# Fitting a minibinder to a bacterial TfoX N-terminal domain

A histidine in one loop of the target, a bacterial TfoX N-terminal domain-containing protein, touches four side chains of our starting design, a helical minibinder of 78 residues. The rest of the site combines methionines and aromatic rings with lysines at its edges. The structures and binding effects described here may be plausible, but they are computed, not measured.

Target sequence: MTGSTDGTYAASLARFEALVASTPGVERKGATMPYTSLHGHMFSFLTKEGTLALRLPAGTREAFLTKYKTRLCEQHGHVMVEYVVVPSAILARPAALRPYFEASVAYVRSLPPKATTRPAKKTAAKKTAAKKTAAKKTAAKKTAAKKTTAKKR

Starting binder: HFFEKFENMSIEELIKFFKKLLRKRAKKMGISDKKYEEIMKDFDSEEFQNFLEDADINGEGKFKFIMKIIDDLLEEFQ

Predicted complex (target, then binder):
């Protein structure tokens, strides 16, 4: 491993998180691997070296590669064909990066949604029927959606 | 080649195989349960599986790629 963790990673992570926090509808995910995704499609991630990889549609991707003299992202010998490496100087300039980050968001929103791992309240392993299907107290009644525990609780 | 048996495995099958490997390595390294759960949460996510599918990595390459990912996930505990 190179010495890219000498505060460089922390600075890159802070910049990535600020970029995501300023982007409505996008949240930073990952317990150990920072990334973003929408509709089940990952579109940005931060490598352990602190390099931001950004997924872009073909025309925008080519423009980015040319304008910033950068390359497609490689991980462990494999080219991540839709991901560009964002140079650290550009990660440090949110105004320059913003249009590309938003193009990435728009791109993955245009893709067919994929499932995400999430326990569904009703489909997971519930239950639901507790004892009071209906109840005089309104406080608990708005939990079920359309079915509303129907006439019950 | 010695990777030949993994060549035809789906991404889902590879993930199942490597979850067992990750568990064994994490236990051997003494990684805390909390940290192990964080690693497994990312590794076992649908988003990670979709990322691997979108990357379009060939069979032998998939095995080696996932091995390197596991090494990365565990490296900060060494």

Each variant makes one or two replacements in the reference, the best binder up to that point, and is compared with it.

## Where helix 4 meets the target

Predicted binding with E46T holds. The binder's Glu46, on helix 4, lies against the target's Thr116 and Thr117, while the shorter threonine only grazes the target's Ala115. Those glutamate contacts seem dispensable in this pose, and the starting design remains the reference.

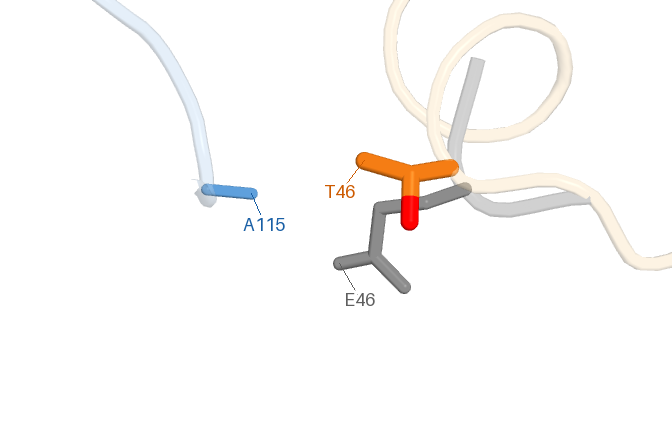
E46T near the target's Ala115, with the old side chain in gray, the new one in orange and target residues in blue. Each close-up shows one of several predicted models, with close polar atoms joined by dashes; the text goes by what most predictions agree on, which may be fewer bonds.

The S45T variant is predicted to bind worse. The binder's Ser45 brushes the target's Tyr35, whereas threonine makes no lasting contact, and the binder's Glu47 loses the target's Thr116. Threonine's branched side chain may suit the helix less well than serine does. Serine stays.

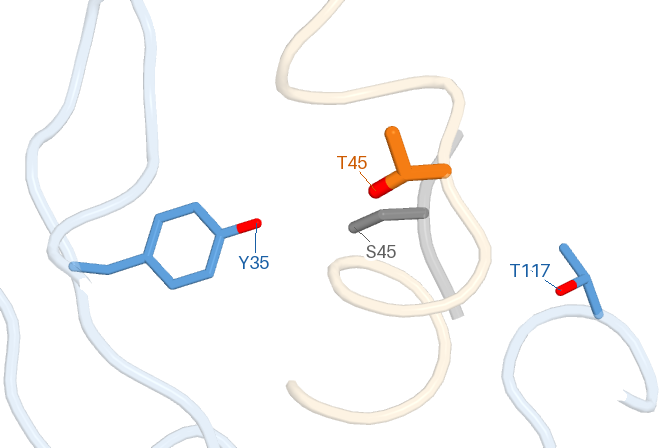
S45T with the target's Tyr35 and Thr117.

E46A matches the reference in the predictions. The pose shifts, and alanine still touches the target's Thr116 but not Thr117. As with threonine, removing the charge here has no apparent cost, but there is no gain to carry forward.

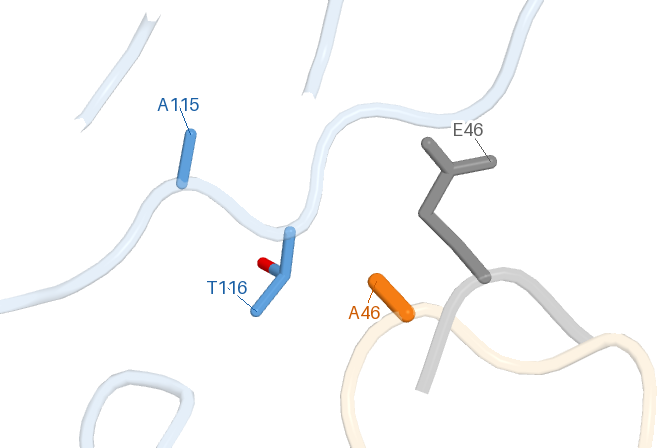
E46A beside the target's Ala115 and Thr116.

The pair E47F/F51M is predicted to enhance affinity. The binder's Glu47 forms a salt bridge with the target's Lys29 and touches Tyr35 and Thr116. Phenylalanine instead settles against the target's Met33, Tyr35, Met42 and Phe45, a largely nonpolar patch that suits an aromatic ring. A helical turn away, Met51 keeps the old phenylalanine's contacts with the target's Met42, Phe45 and Met80, trading Tyr83 for Gln75.

The pose shifts too. The binder's Asp54 loses its salt bridge to the target's Arg55, but its Glu46 takes over the target's Lys29 and hydrogen bonds to Ser37. Fuller coverage of the nonpolar patch is a likely reason for the gain, though neither replacement is tested alone. Both enter the reference.

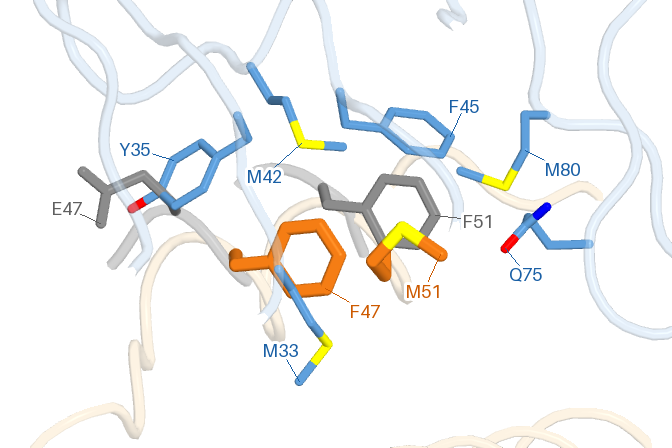
E47F/F51M among the target's Met33, Tyr35, Met42, Phe45, Gln75 and Met80.

## The loop after helix 4 and the flanks

The model says D56N leaves the interface about as strong as before. The binder's loop residue Asp56 touches the target's Val79 and makes backbone hydrogen bonds involving His78 and Val79. Asparagine retains only the backbone-to-backbone bond with Val79, which needs no particular side chain. The reference keeps aspartate.

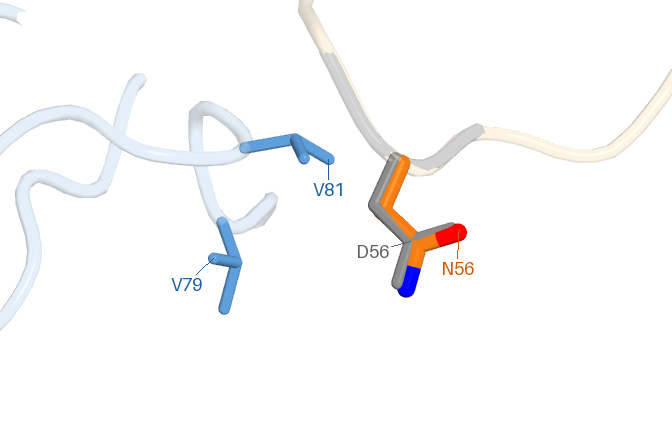
D56N next to the target's Val79 and Val81.

E13D/A55I leaves the binder's predicted hold as it was. Position 13, on helix 2, has no consistent target contact with either acid. On helix 4, Ala55 touches the target's Met80, and the larger isoleucine reaches His78 as well. The added packing brings the pair no net benefit, so neither replacement is kept.

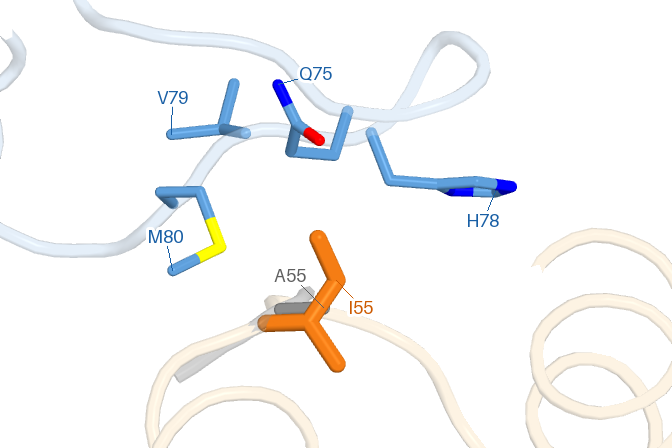
A55I with the target's Gln75, His78, Val79 and Met80.

With M9Y/L73M, computed binding is about the same. The binder's loop position 9 stays off the interface, and on helix 5 methionine rests on the target's Met33 just as Leu73 does. One nonpolar side chain appears to stand in for another, and the reference is unchanged.

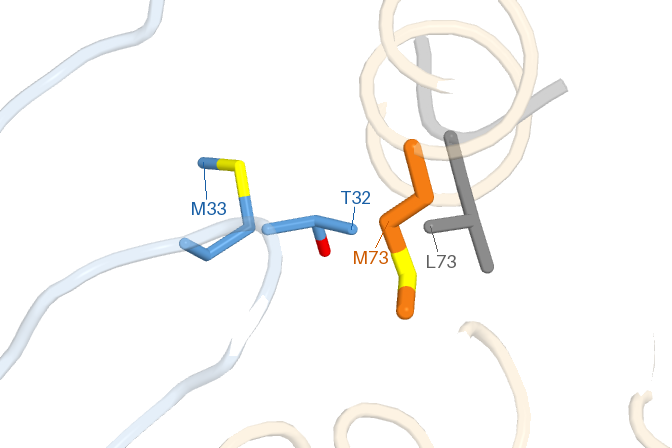
L73M beside the target's Thr32 and Met33.

## Polar contacts along helices 4 and 5

Set against the reference, E46Y/N50Q is predicted to bind worse. Tyrosine touches the target's Tyr35 and Thr116 but gives up Glu46's salt bridge to Lys29 and hydrogen bond to Ser37. The binder's Asn50 hydrogen bonds to the target's Lys114 and the backbone of Gly40 and Met42; glutamine, one carbon longer, keeps only the Gly40 bond.

Either loss could explain the result, and both replacements are dropped. The earlier tolerance at position 46 is a poor guide here, because it dates from before the glutamate acquired these partners.

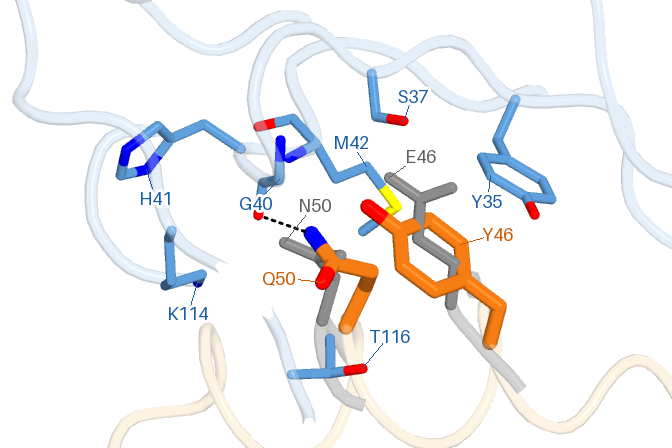
E46Y/N50Q with the target's Tyr35, Ser37, Gly40, Met42, Lys114 and Thr116.

K68E comes out level with the reference in the model. The binder's Lys68, on helix 5, lies against the target's His76, and glutamate keeps that contact while adding a hydrogen bond. Histidine can donate or accept such bonds, and this one seems to tolerate a neighbor of either charge. The replacement is not adopted.

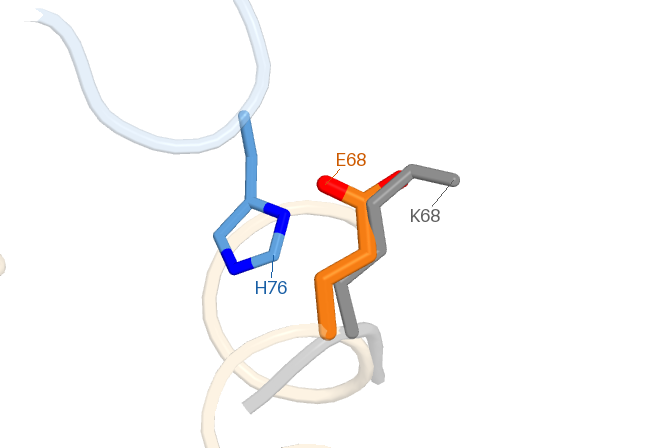
K68E against the target's His76.

S45E/E53W is predicted to be affinity-neutral. Neither residue at binder position 45 holds a target contact. The binder's Glu53 forms a salt bridge with the target's Lys114, while tryptophan lies against Lys114 and Thr116 in a shifted pose, and the binder's Asn50 loses its bond to that lysine. A broad ring against the lysine's carbon chain may make up for the lost polar contacts, although tryptophan is not tested alone. The reference stands.

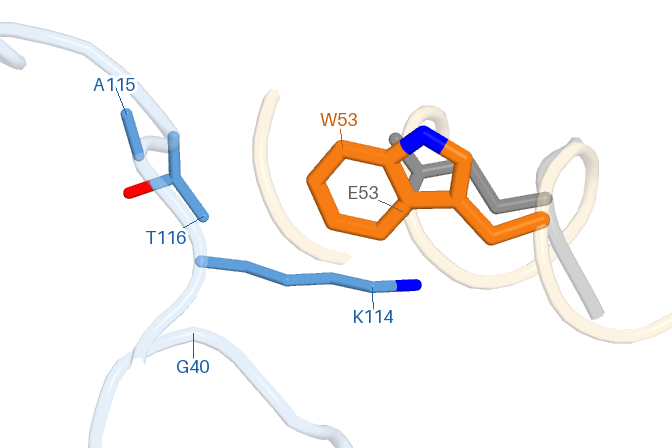
E53W with the target's Gly40, Lys114, Ala115 and Thr116.

According to the model, I69K leaves the interface's strength intact. The binder's Ile69, on helix 5, only skims the target's His76. Lysine packs against it and hydrogen bonds to the target's Gln75, but an exposed bond competes with water and may be worth little. Isoleucine stays.

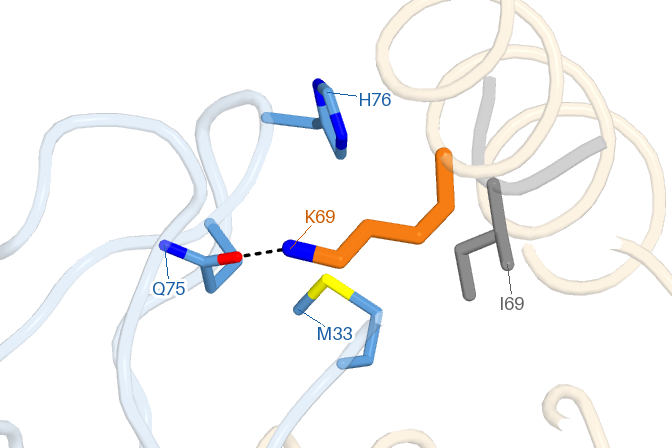
I69K near the target's Met33, Gln75 and His76.

F2I/E12K leaves the predicted grip no tighter or looser. These positions, on the binder's first two helices, make no stable target contacts before or after, which fits the outcome. Neither replacement is retained.

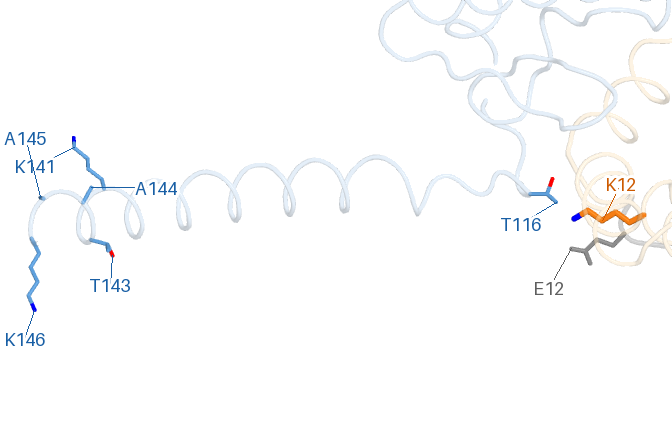
E12K with the target's Thr116, Lys141, Thr143 and Lys146.

## Around the target's His78, Lys114 and His76

Binding with I57E is predicted to improve. The binder's loop residue Ile57 rests on the target's His78, yet glutamate has no persistent contact in this model. The pose shifts, and the binder's Asp54 gains hydrogen bonds to His78 while losing one to the target's Tyr83. The binder's Met51 also pulls away from the target's Met42 and Phe45.

These trades do not clearly explain the gain. An acid may simply suit an exposed loop near a lysine-rich target. Glu57 joins the reference.

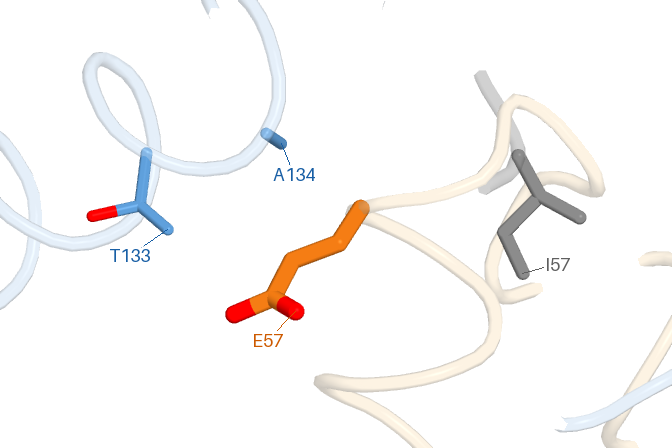
I57E with the target's Thr133 and Ala134.

The E12D/E57W variant is judged worse in the predictions. The binder's Glu12 just reaches the target's Arg118, a touch that aspartate loses. Tryptophan packs against the target's His78, and in the shifted pose the binder's Asp54 exchanges its bonds to His78 for bonds to Val81 and Tyr83. Isoleucine and tryptophan both cover His78 and both appear in lower-ranked designs, suggesting that nonpolar bulk is not what position 57 needs. E12D could share the blame, and the pair is discarded.

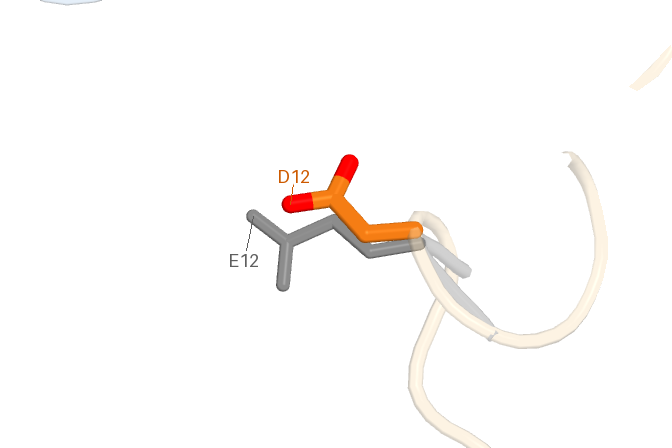
E12D, with no target residue close enough to be drawn.

E53T underperforms the reference in predicted binding. Threonine is uncharged and hardly reaches the target's Lys114, so the salt bridge disappears. The pose moves, and the binder's Asp44 also loses the target's Tyr35. Unlike tryptophan, threonine seems too small to offer packing in exchange. Glu53 remains.

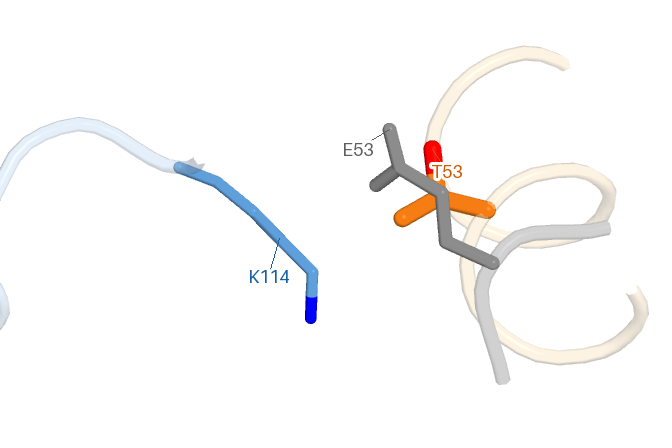
E53T facing the target's Lys114.

For K68R, the prediction is higher affinity. Arginine lies against the target's His76, as lysine does, but the pose changes. The binder's Met51 regains the target's Met42 and Phase-matched neighbor Phe45, and its Asp54 leaves the target's His78 and Met80 for a backbone bond with Val81. Since glutamate is tolerated at position 68, charge alone is an unlikely cause. Arginine's flat guanidinium group may fit the histidine better, or the restored packing may matter more. Arg68 is carried forward.

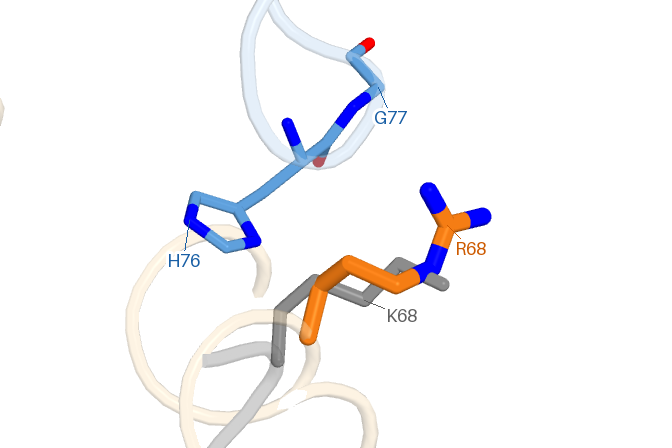
K68R beside the target's His76 and Gly77.

The model says E53K greatly weakens the interface. The salt bridge gives way to a positive charge right beside the target's Lys114. The binder shifts, making new contacts with the target's His78 and Met80, but its Met51 loses the target's Met42 and Phe45. Repulsion would explain why this costs more than merely removing the charge with threonine. Glutamate is kept.

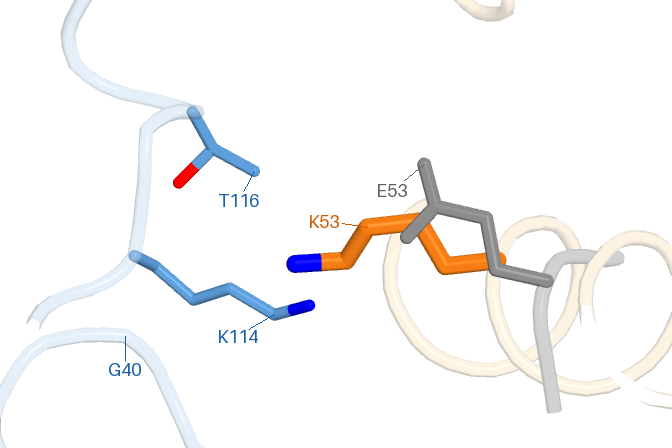
E53K with the target's Gly40, Lys114 and Thr116.

## The whole interface

The best design carries E47F/F51M/I57E/K68R and is predicted to bind far better than the start, with a confidently modelled interface. In this model, the binder's Glu57 does hydrogen bond to the target's His78, and its Glu76 forms a salt bridge with the target's Lys48.

Final binder: HFFEKFENMSIEELIKFFKKLLRKRAKKMGISDKKYEEIMKDFDSEFFQNMLEDADENGEGKFKFIMRIIDDLLEEFQ

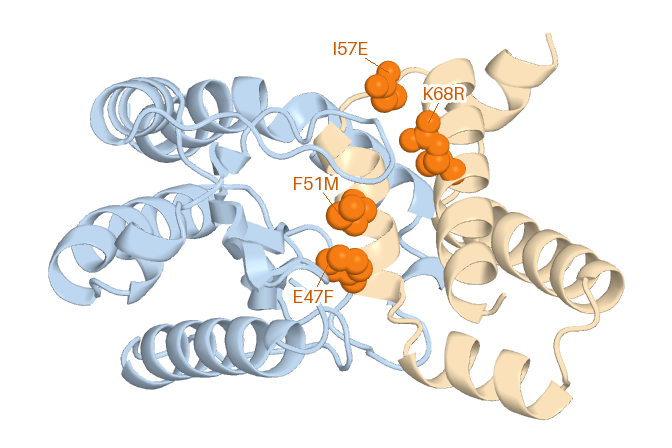
The final complex, with the target in pale blue, the binder in pale orange and side chains that differ from the start as orange spheres.

The predictions favor a nonpolar center on binder helix 4, with phenylalanine at 47 and methionine at 51 together covering the target's Met33, Tyr35, Met42, Phe45 and Met80. Around it they favor keeping the binder's Glu46 for the target's Lys29 and Ser37, its Asn50 for the backbone of Gly40 and Met42, and its Glu53 for Lys114. Along the target's histidine loop, they prefer glutamate at binder position 57, near His78, and arginine at 68, against His76.

Above all, the predictions argue against a positive charge at binder position 53. They also disfavor threonine at 45 or 53, the combination of Tyr46 and Gln50, and probably nonpolar bulk at 57. Extra contacts from binder positions 55 and 69 bring no predicted gain, nor do the replacements tried away from the interface.